# Side-chain swaps in a minibinder against a Nocardioides TetR-type protein

The target is an HTH TetR-type domain-containing protein from an unclassified Nocardioides. The site is a largely hydrophobic surface of helices and loops near its C-terminus.

Target sequence: MIADTRASARPARVDSTPVAHHDRNVPKPTRSADAASTSLRERLLKATAVEVSEVGVDGVSLRAIARRIGVSHQAPAHVFGSRRGLLTALATEAVNRMRDETNATAEAARAAGRSGPEVVVAIGLRYIEIALREQALFALASRSEVLDLADPDLVRARDGAWLVLLDAVTDAQAQGWRAGQPTDVVALMCWSMVQGLAVIYRDRLAPEEIANRSPEDLVREITALF

Starting 85-residue minibinder: MSAAEFAALSPAEKREVRRERREKFWKLVSLLFRSFLKQAGGGSDDDDDAEGFAKMSSSAKQVILYFLVFYLLMLRDDDDDDDAE

Predicted structure:
């Protein structure tokens, strides 16, 4: 997972072919057709999220997803190419949401005048909250063997989510917190702790001695130990 | 202790505070390990901890790994402080 977060900077396929322009006497797609295609993609992704939640990543079936929303059994493969393509698109959407929510949390904490280390804590708590709210999607995002890790949208999503943490750590270091340590190592420390806690609460692994402790209390206590 | 309060400590005081923090975190890791052994049916009175570890869930093993990585990175922190004098 960590290696995937810092996936290669190598771009996938540089976009489309050069503009050969001008086959542009081709009819433009109608707006109605574009809207229908977008709606189908969104409906399939929502149905897939439900299916993953009900049967787990390994139980996901393209045919069952198509049946769930009443479309051709061929529609998921047509839109996403494969089961791997569909799961990759779903994971990408989940990671983008993680990025957006943690970034918004960081900005709100900064606007409230919180210290750099407090911003890092806020991001960590949001990460755990999202993991608990969207347990199946959190598990999917960790399943590198079922995803196309080279997909450009997934790479951008993971890089963006990682950058939110890197920026917060950089700001905290500028305020004296762990200054002089490599930023990426400090970020890895933060992520390792938060990832471990997320798994503990998601899978209800907390021992009796801490079972009634909130994630917030644990994150703050452990963060204070650095 | 605030970051400002920690920064004001002498090198010897920082080393002692960091040692105490590592010990608290190691107690947490040890608590988790014993708890996961119990959940797996191992770690009783005279049992073989290796058998209990083998029975741990994949999730429990991952938690131990992440927290051990965290702990080892905390150990490197001591070396940097010694050089700061």
């Amino acid at each position: 997972m960590i290696a995937d977060t810092r996936a290669s900077a190598r771009p996938a396929r540089v976009d489309s072919t050069p503009v050969a322009h001008h086959d542009r006497n081709v009819p433009k797609p109608t707006r109605s057709a574009d809207a229908a295609s977008t709606s189908l993609r969104e409906r399939l992704l929502k149905a897939t999220a439900v299916e993953v939640s009900e049967v787990g990543v390994d139980g996901v079936s393209l045919r069952a997803i198509a049946r769930r929303i009443g479309v051709s059994h061929q529609a998921p493969a047509h839109v996403f190419g494969s089961r791997r393509g569909l799961l990759t698109a779903l994971a990408t959407e989940a990671v983008n949401r993680m990025r957006d929510e943690t970034n918004a949390t960081a900005e709100a904490a900064r606007a409230a005048g919180r210290s750099g280390p407090e911003v890092v804590v806020a991001i960590g708590l949001r990460y755990i909250e999202i993991a608990l709210r969207e347990q199946a999607l959190f598990a999917l995002a960790s399943r590198s063997e079922v995803l196309d890790l080279a997909d450009p949208d997934l790479v951008r999503a993971r890089d963006g989510a990682w950058l939110v943490l890197l920026d917060a750590v950089t700001d905290a270091q500028a305020q004296g917190w762990r200054a002089g340590q490599p930023t990426d190592v400090v970020a890895l420390m933060c992520w390792s702790m938060v990832q471990g806690l997320a798994v503990i609460y998601r899978d209800r692994l907390a021992p009796e001695e801490i079972a009634n402790r909130s994630p917030e209390d644990l994150v703050r206590e452990i963060t204070a130990l650095f | 202790m605030s970051a400002a309060e920690f920064a004001a400590l002498s090198p010897a005081e920082k080393r002692e505070v960091r040692r105490e923090r590592r010990e608290k975190f190691w107690k947490l890791v040890s608590l988790l390990f014993r708890s996961f052994l119990k959940q797996a049916g191992g770690g009783s009175d005279d049992d073989d901890d290796a058998e209990g570890f083998a029975k741990m869930s994949s999730s429990a093993k991952q938690v131990i790994l992440y927290f051990l990585v965290f702990y080892l990175l905390m150990l490197r922190d001591d070396d940097d402080d010694d050089d700061a004098e």

Binder helix 4 lies along the target from Met189 to Asp203, while helix 2 covers the target loop around Leu205 and Pro207 and reaches Ile222 and Leu225. All structures and binding outcomes here are computed predictions, not measurements. Each mutant is compared with the parent sequence, the best design up to that point.

## 1. p.Leu32Met, p.Phe36Gln, p.Met74Arg

With these swaps, predicted binding suffers. In the parent sequence, all three positions face nonpolar target residues: Leu32 meets Ile200 and Pro207, Phe36 meets Leu205, and Met74 grazes Met189 and Leu225. The mutant cannot be placed reliably, but glutamine and arginine plausibly suit such surroundings poorly.

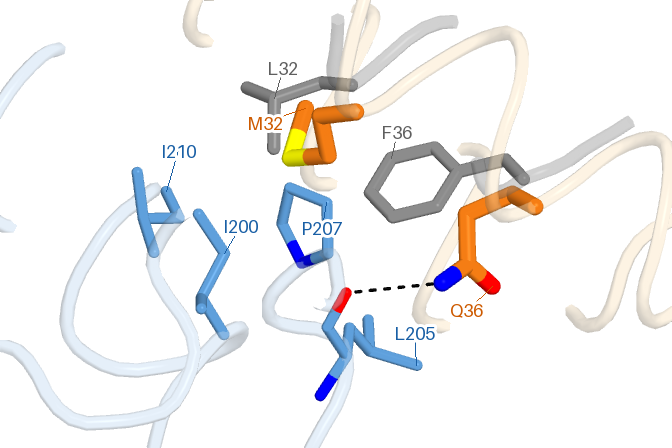
p.Leu32Met and p.Phe36Gln near target Ile200, Leu205 and Pro207, with old side chains gray, new ones orange and target residues blue. Only one of the repeated predictions is pictured each time, with dashes for its possible hydrogen bonds; some don't hold up in repeat predictions, and the text doesn't count them.

## 2. p.Leu32Glu, p.Phe36Asp

Two acidic swaps are made, and the predicted outcome for binding is a decline. No dependable complex emerges. Burying carboxylates against target Ile200, Leu205 and Pro207 would probably cost hydration without supplying a charged partner.

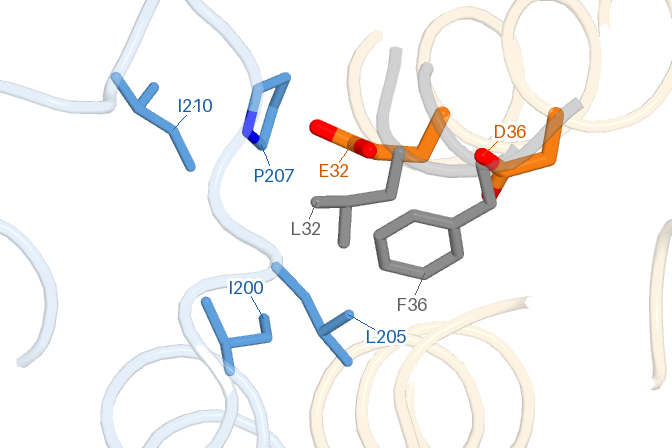
p.Leu32Glu and p.Phe36Asp, overlaid on the parent pose, near target Ile200, Leu205 and Pro207.

## 3. p.Ala60Ile, p.Asp80Asn

It would seem that this pair leaves predicted affinity lower. Binder Ala60 only brushes target Leu205, and binder Asp80 has no lasting partner. Isoleucine may be too bulky, but the mutant's placement is uncertain and the contacts offer no explanation.

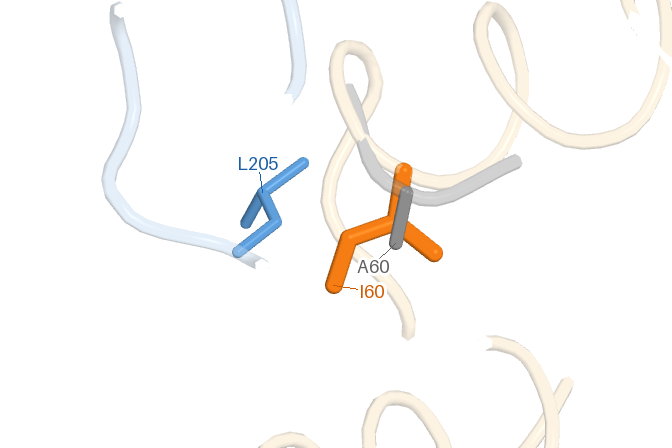
p.Ala60Ile beside target Leu205.

## 4. p.Val63Leu

When introduced alone, p.Val63Leu impairs modelled binding. Valine rests against target Val199 and Ile200, whereas the mutant finds no convincing position. Leucine is also hydrophobic, so its extra length or different branching is the likely problem.

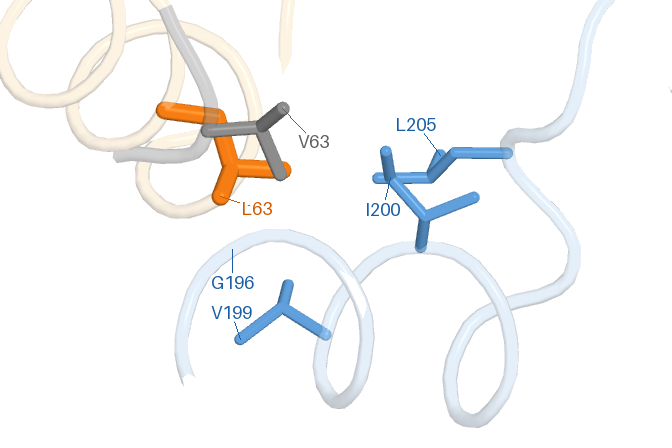
p.Val63Leu, overlaid on the parent pose, near target Val199 and Ile200.

## 5. p.Arg21Tyr, p.Leu32Ile, p.Asp80Asn

For this combination, predicted binding suffers. Binder Arg21 hydrogen-bonds to the backbone of target Ala224 and leans on Leu225. Tyrosine may not reproduce that reach, and isoleucine reshapes the surface facing target Ile200 and Pro207. The new contacts are unresolved, and no swap is isolated.

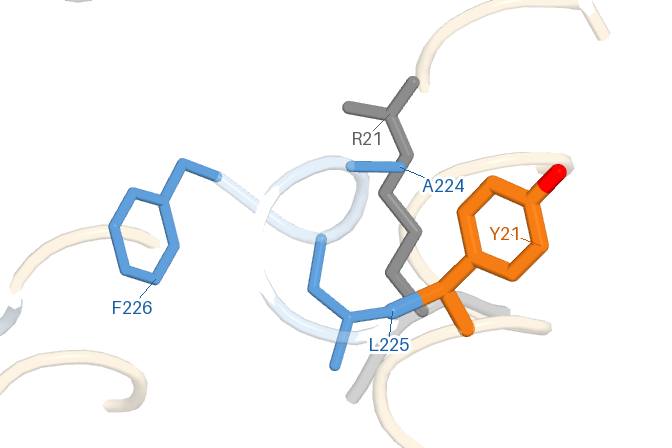
p.Arg21Tyr near target Ala224, Leu225 and Phe226.

## 6. p.Ser35Asn

One change is made, p.Ser35Asn, and computed binding declines. Serine sits against target Pro207. The larger amide may crowd this loop, although the mutant complex is too uncertain to show it.

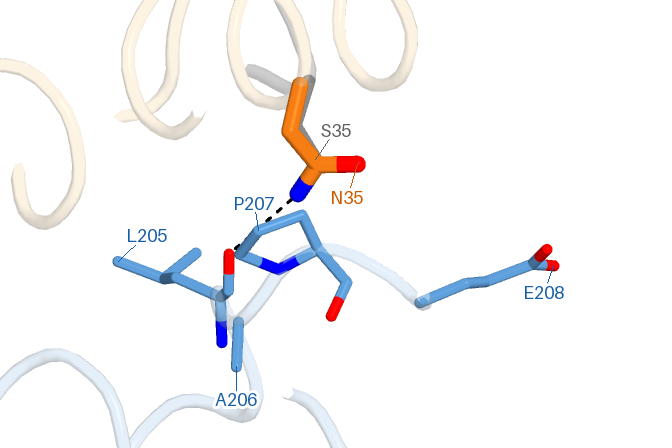
p.Ser35Asn beside the target loop from Leu205 to Glu208.

## 7. p.Leu31Gln, p.Phe36His, p.Phe67Tyr

These swaps appear to leave predicted affinity lower. Binder Leu31 and Phe36 cover the target loop, while binder Phe67 lies on target Met193, Gly196, Leu197 and Ile200. Each swap adds polarity to a mostly nonpolar contact, perhaps explaining why the mutant lacks a well-defined placement.

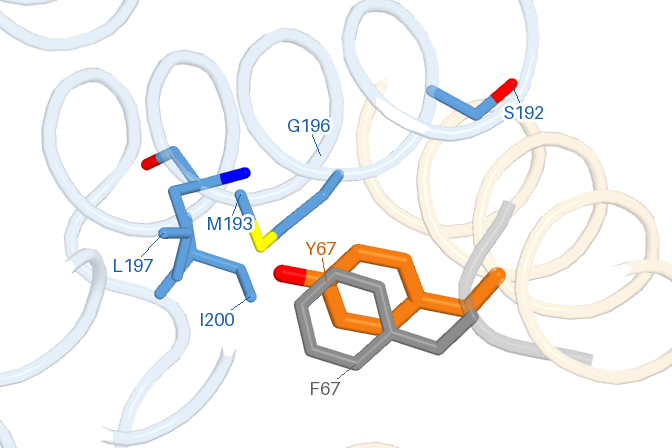
p.Phe67Tyr among target Met193, Gly196, Leu197 and Ile200.

## 8. p.Leu28Gln

In this binder, p.Leu28Gln impairs predicted binding. Leucine contacts target Ile222, and with glutamine no reliable arrangement is found. The two are similar in size, suggesting that hydrophobicity matters here.

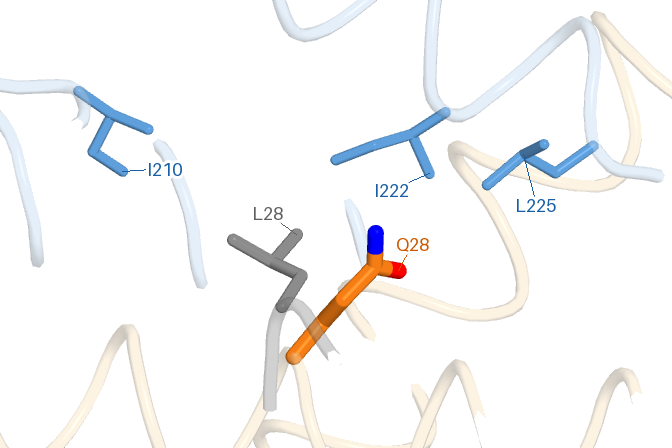
p.Leu28Gln, overlaid on the parent pose, near target Ile210, Ile222 and Leu225.

## 9. p.Phe36Met, p.Ala60Ser

As for this pair, modelled binding suffers. Both original side chains touch target Leu205, the alanine only lightly. A flexible chain and a hydroxyl may enclose that leucine less well, though the mutant's geometry remains unsettled.

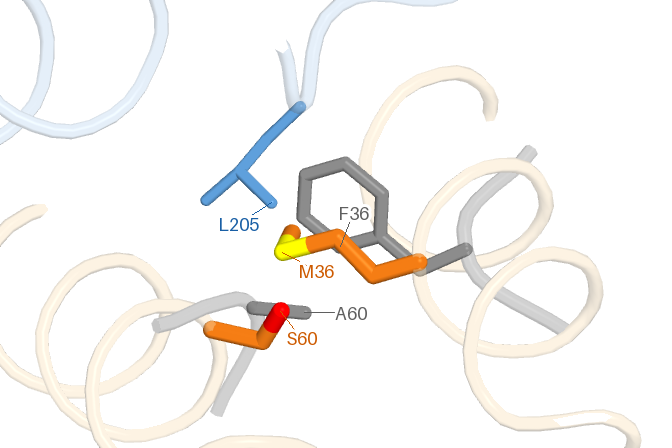
p.Phe36Met and p.Ala60Ser beside target Leu205.

## 10. p.Phe36Pro, p.Asp80Glu

Both changes are made, and the predicted result is weaker binding. Proline removes the ring resting on target Leu205 and may distort helix 2, since it lacks a backbone NH. The other swap conserves charge at a position without steady contact. No trustworthy complex is obtained.

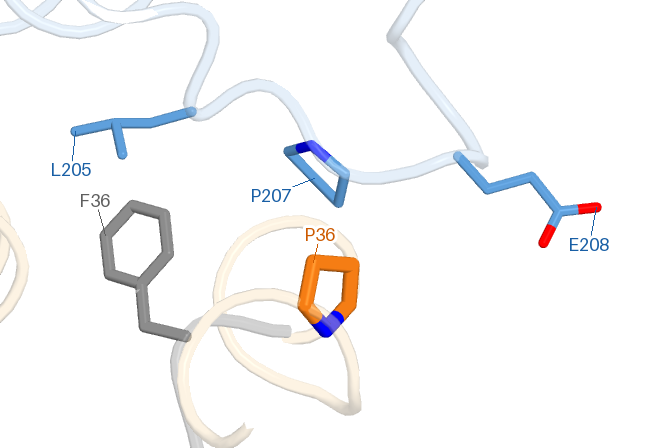
p.Phe36Pro, overlaid on the parent pose, near target Leu205 and Pro207.

## 11. p.Asp77Ala

It would seem that p.Asp77Ala leaves predicted affinity higher. Aspartate forms a salt bridge with target Arg178, whereas alanine merely skims Arg178 and Gln181, so contacts do not explain the gain. Exposed salt bridges often contribute little, and alanine may stabilize helix 4. This mutant becomes the parent sequence.

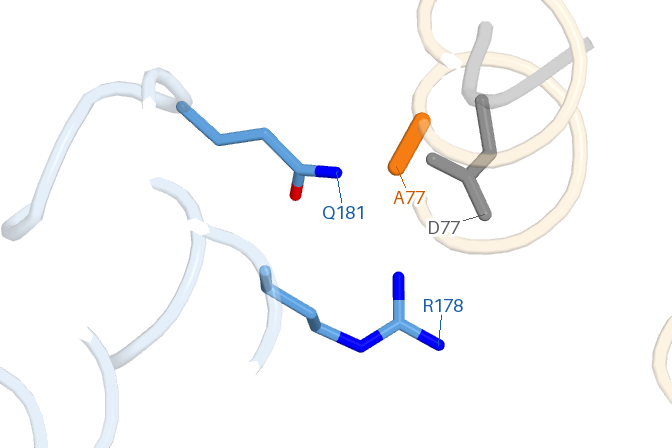
p.Asp77Ala near target Arg178 and Gln181.

## 12. p.Ser35Ala, p.Phe70Tyr, p.Leu73Ala

Introduced together, these swaps improve predicted binding. Binder Ala35 and Ala73 retain contact with target Pro207 and Met189, respectively. Tyrosine keeps phenylalanine's contacts with target Met189 and Met193, trades Phe226 for Ile222, and hydrogen-bonds to the Ile222 backbone. Its own backbone bonds to target Ser192.

Elsewhere, binder Val69 gains target Leu188 and Ser192, binder Phe25 loses target Leu225, and binder Arg21 nears the like-charged target Arg178. Helix 4 may seat more closely, but credit cannot be divided. All three swaps carry forward.

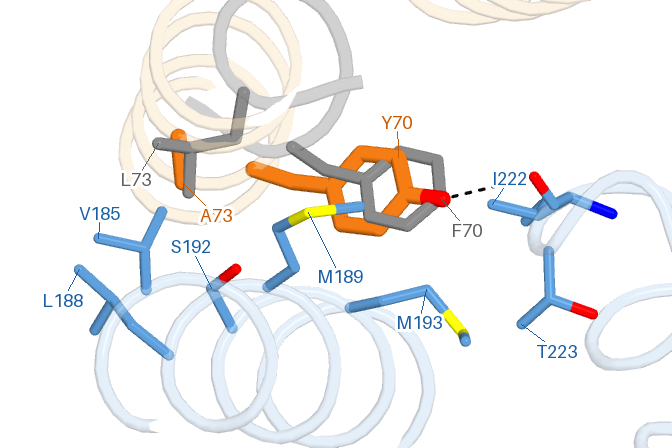
p.Phe70Tyr and p.Leu73Ala near target Met189, Ser192, Met193 and Ile222.

## 13. p.Gln39Arg, p.Tyr70Ser

With this pair, predicted binding improves greatly. Binder Gln39 hardly reaches target Leu205, while Arg39 hydrogen-bonds to its backbone. Binder Ser70 gives up target Ile222, bonds to the Met189 backbone and nestles against Ser192 and Met193.

Binder Phe25 and Met74 both gain target Phe226, and the backbone of binder Tyr66 bonds to target Ser192. Binder Arg21 is no longer near target Arg178, although binder Phe67 and Ala77 lose packing with target Ile200 and Gln181. Removing the ring plausibly lets the helices settle together. Both swaps enter the parent sequence.

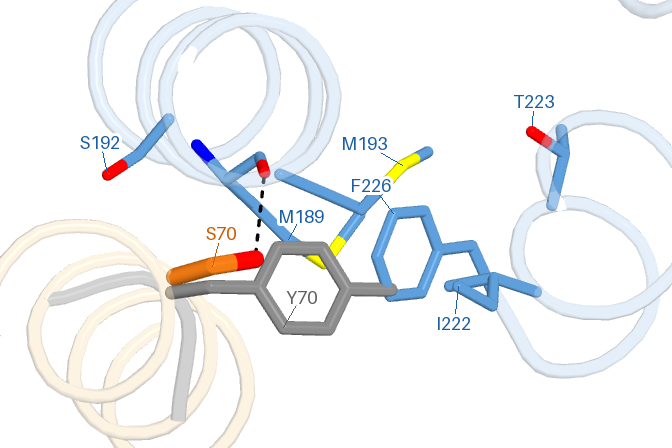
p.Tyr70Ser near target Met189, Ser192, Met193 and Phe226.

## 14. p.Arg39Trp, p.Gln62Tyr

Two aromatic swaps are made, and the outcome is a steep decline in predicted binding. Tryptophan replaces the arginine bonded to target Leu205, and tyrosine replaces a glutamine just touching target Val199. Either ring could crowd the interface, but the mutant cannot be positioned with confidence.

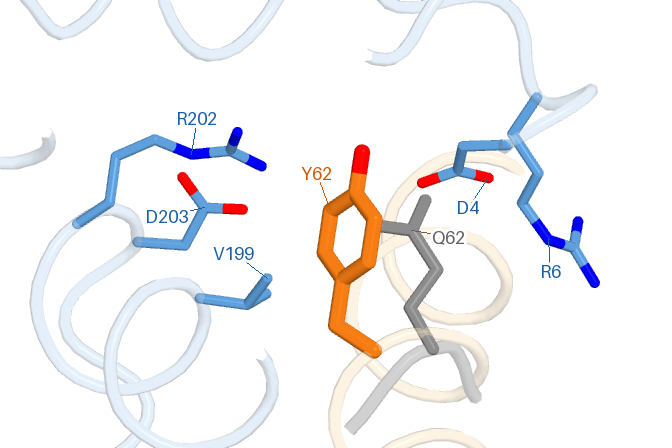
p.Gln62Tyr, overlaid on the parent pose, near target Val199, Arg202 and Asp203.

## 15. p.Tyr66His

This swap seems to leave predicted affinity about where it was. Histidine preserves packing with target Trp191, Gln195 and Gly196 and the backbone bond to Ser192, and adds Thr5. Either flat ring apparently serves. The parent sequence keeps tyrosine.

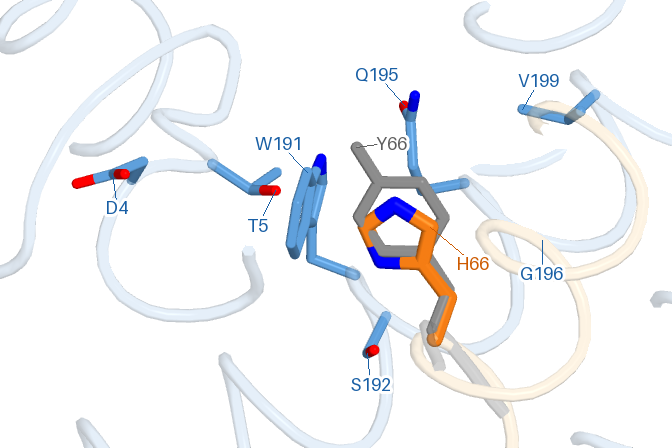
p.Tyr66His near target Thr5, Trp191, Gln195 and Gly196.

## 16. p.Phe67Ile, p.Ala73Gly, p.Ala77Asp

When combined, these swaps severely impair modelled binding, leaving no credible placement. Isoleucine may cover target Gly196 and Leu197 less well than a ring. Glycine removes the methyl facing target Leu188 and Met189 and can loosen a helix, while aspartate undoes a favorable swap. Their separate costs are unknown.

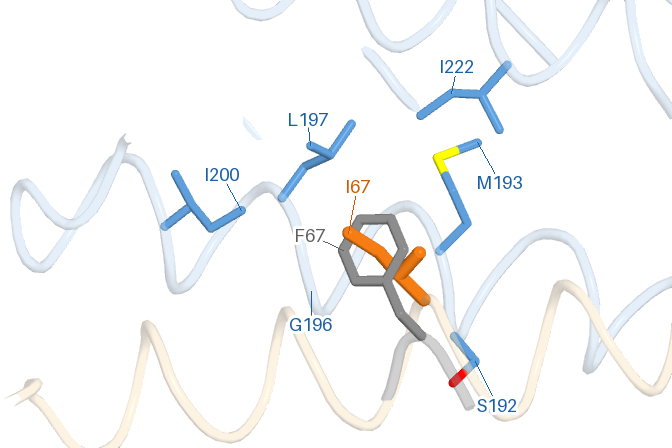
p.Phe67Ile, overlaid on the parent pose, near target Gly196 and Leu197.

## 17. p.Leu32Pro, p.Arg39Phe, p.Phe67Asn

In this mutant, predicted binding suffers heavily. Proline probably disrupts helix 2 opposite target Ile200 and Pro207, the phenylalanine side chain cannot hydrogen-bond to target Leu205, and asparagine offers little nonpolar surface to target Gly196 and Leu197. The complex is too uncertain to test these inferences.

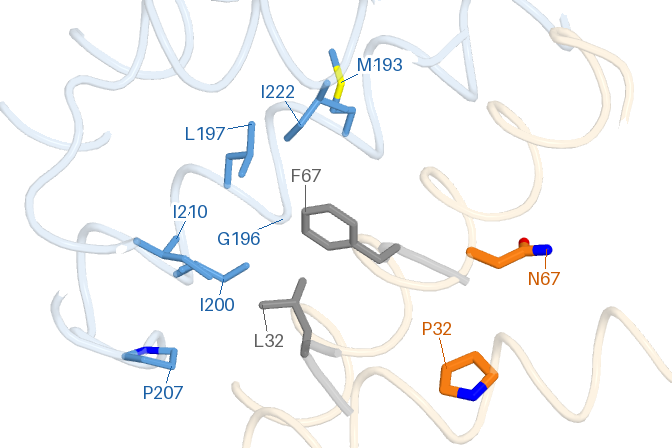
p.Phe67Asn and p.Leu32Pro near target Gly196, Leu197, Ile200 and Pro207.

## 18. p.Arg39Gln, p.Ser70Phe

Two starting residues are restored, and computed binding declines sharply. Binder Phe70 contacts target Met189, Met193 and Phe226 and makes a backbone bond to Ser192, but serine's bond to Met189 is gone. Binder Phe25, Leu32 and Tyr66 lose their links to target Phe226, Ile200 and Ser192, respectively. Because binder Gln39 still bonds to target Leu205, bulk at position 70 is the likelier cause, though neither swap is tested alone.

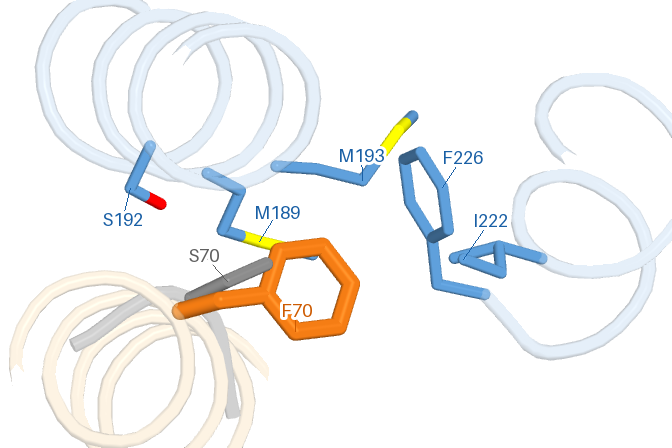
p.Ser70Phe near target Met189, Met193 and Phe226.

## The best design and what the target favors

Mutant 13 is the best design, with predicted binding far better than at the start. It carries p.Ser35Ala, p.Gln39Arg, p.Phe70Ser, p.Leu73Ala and p.Asp77Ala.

Final sequence: MSAAEFAALSPAEKREVRRERREKFWKLVSLLFRAFLKRAGGGSDDDDDAEGFAKMSSSAKQVILYFLVSYLAMLRADDDDDDAE

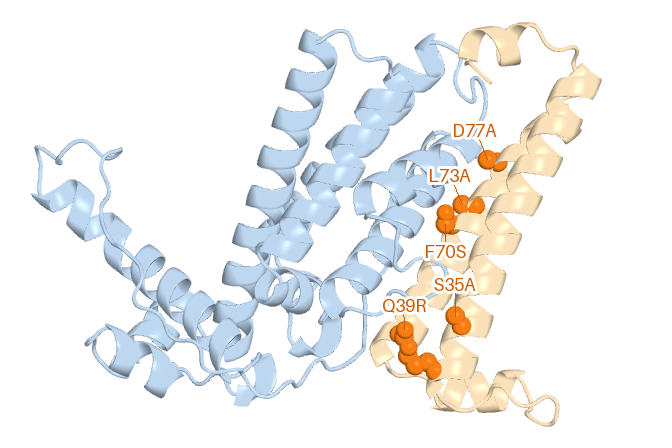
The final complex, with the target pale blue, the binder pale orange and side chains that differ from the start as orange spheres.

On binder helix 2, the predictions favor a hydrophobic face: Phe25 and Leu28 against target Ile222, and Leu32 and Phe36 against target Ile200, Leu205 and Pro207. They also favor a small residue at binder position 35 and a hydrogen-bond donor, here arginine, at 39.

On binder helix 4, they favor valine at 63, a ring such as tyrosine or histidine at 66, and phenylalanine at 67, together covering the target helix around Gly196. Small residues follow, with binder Ser70 and Ala73 facing target Met189, and alanine preferred to aspartate at 77.

The predictions disfavor polar or charged replacements on the hydrophobic face, extra bulk at binder positions 35, 63 and probably 70, and proline or glycine within the contact helices. Only positions 28, 35, 63, 66 and 77 are tested singly, so the other preferences remain inferences.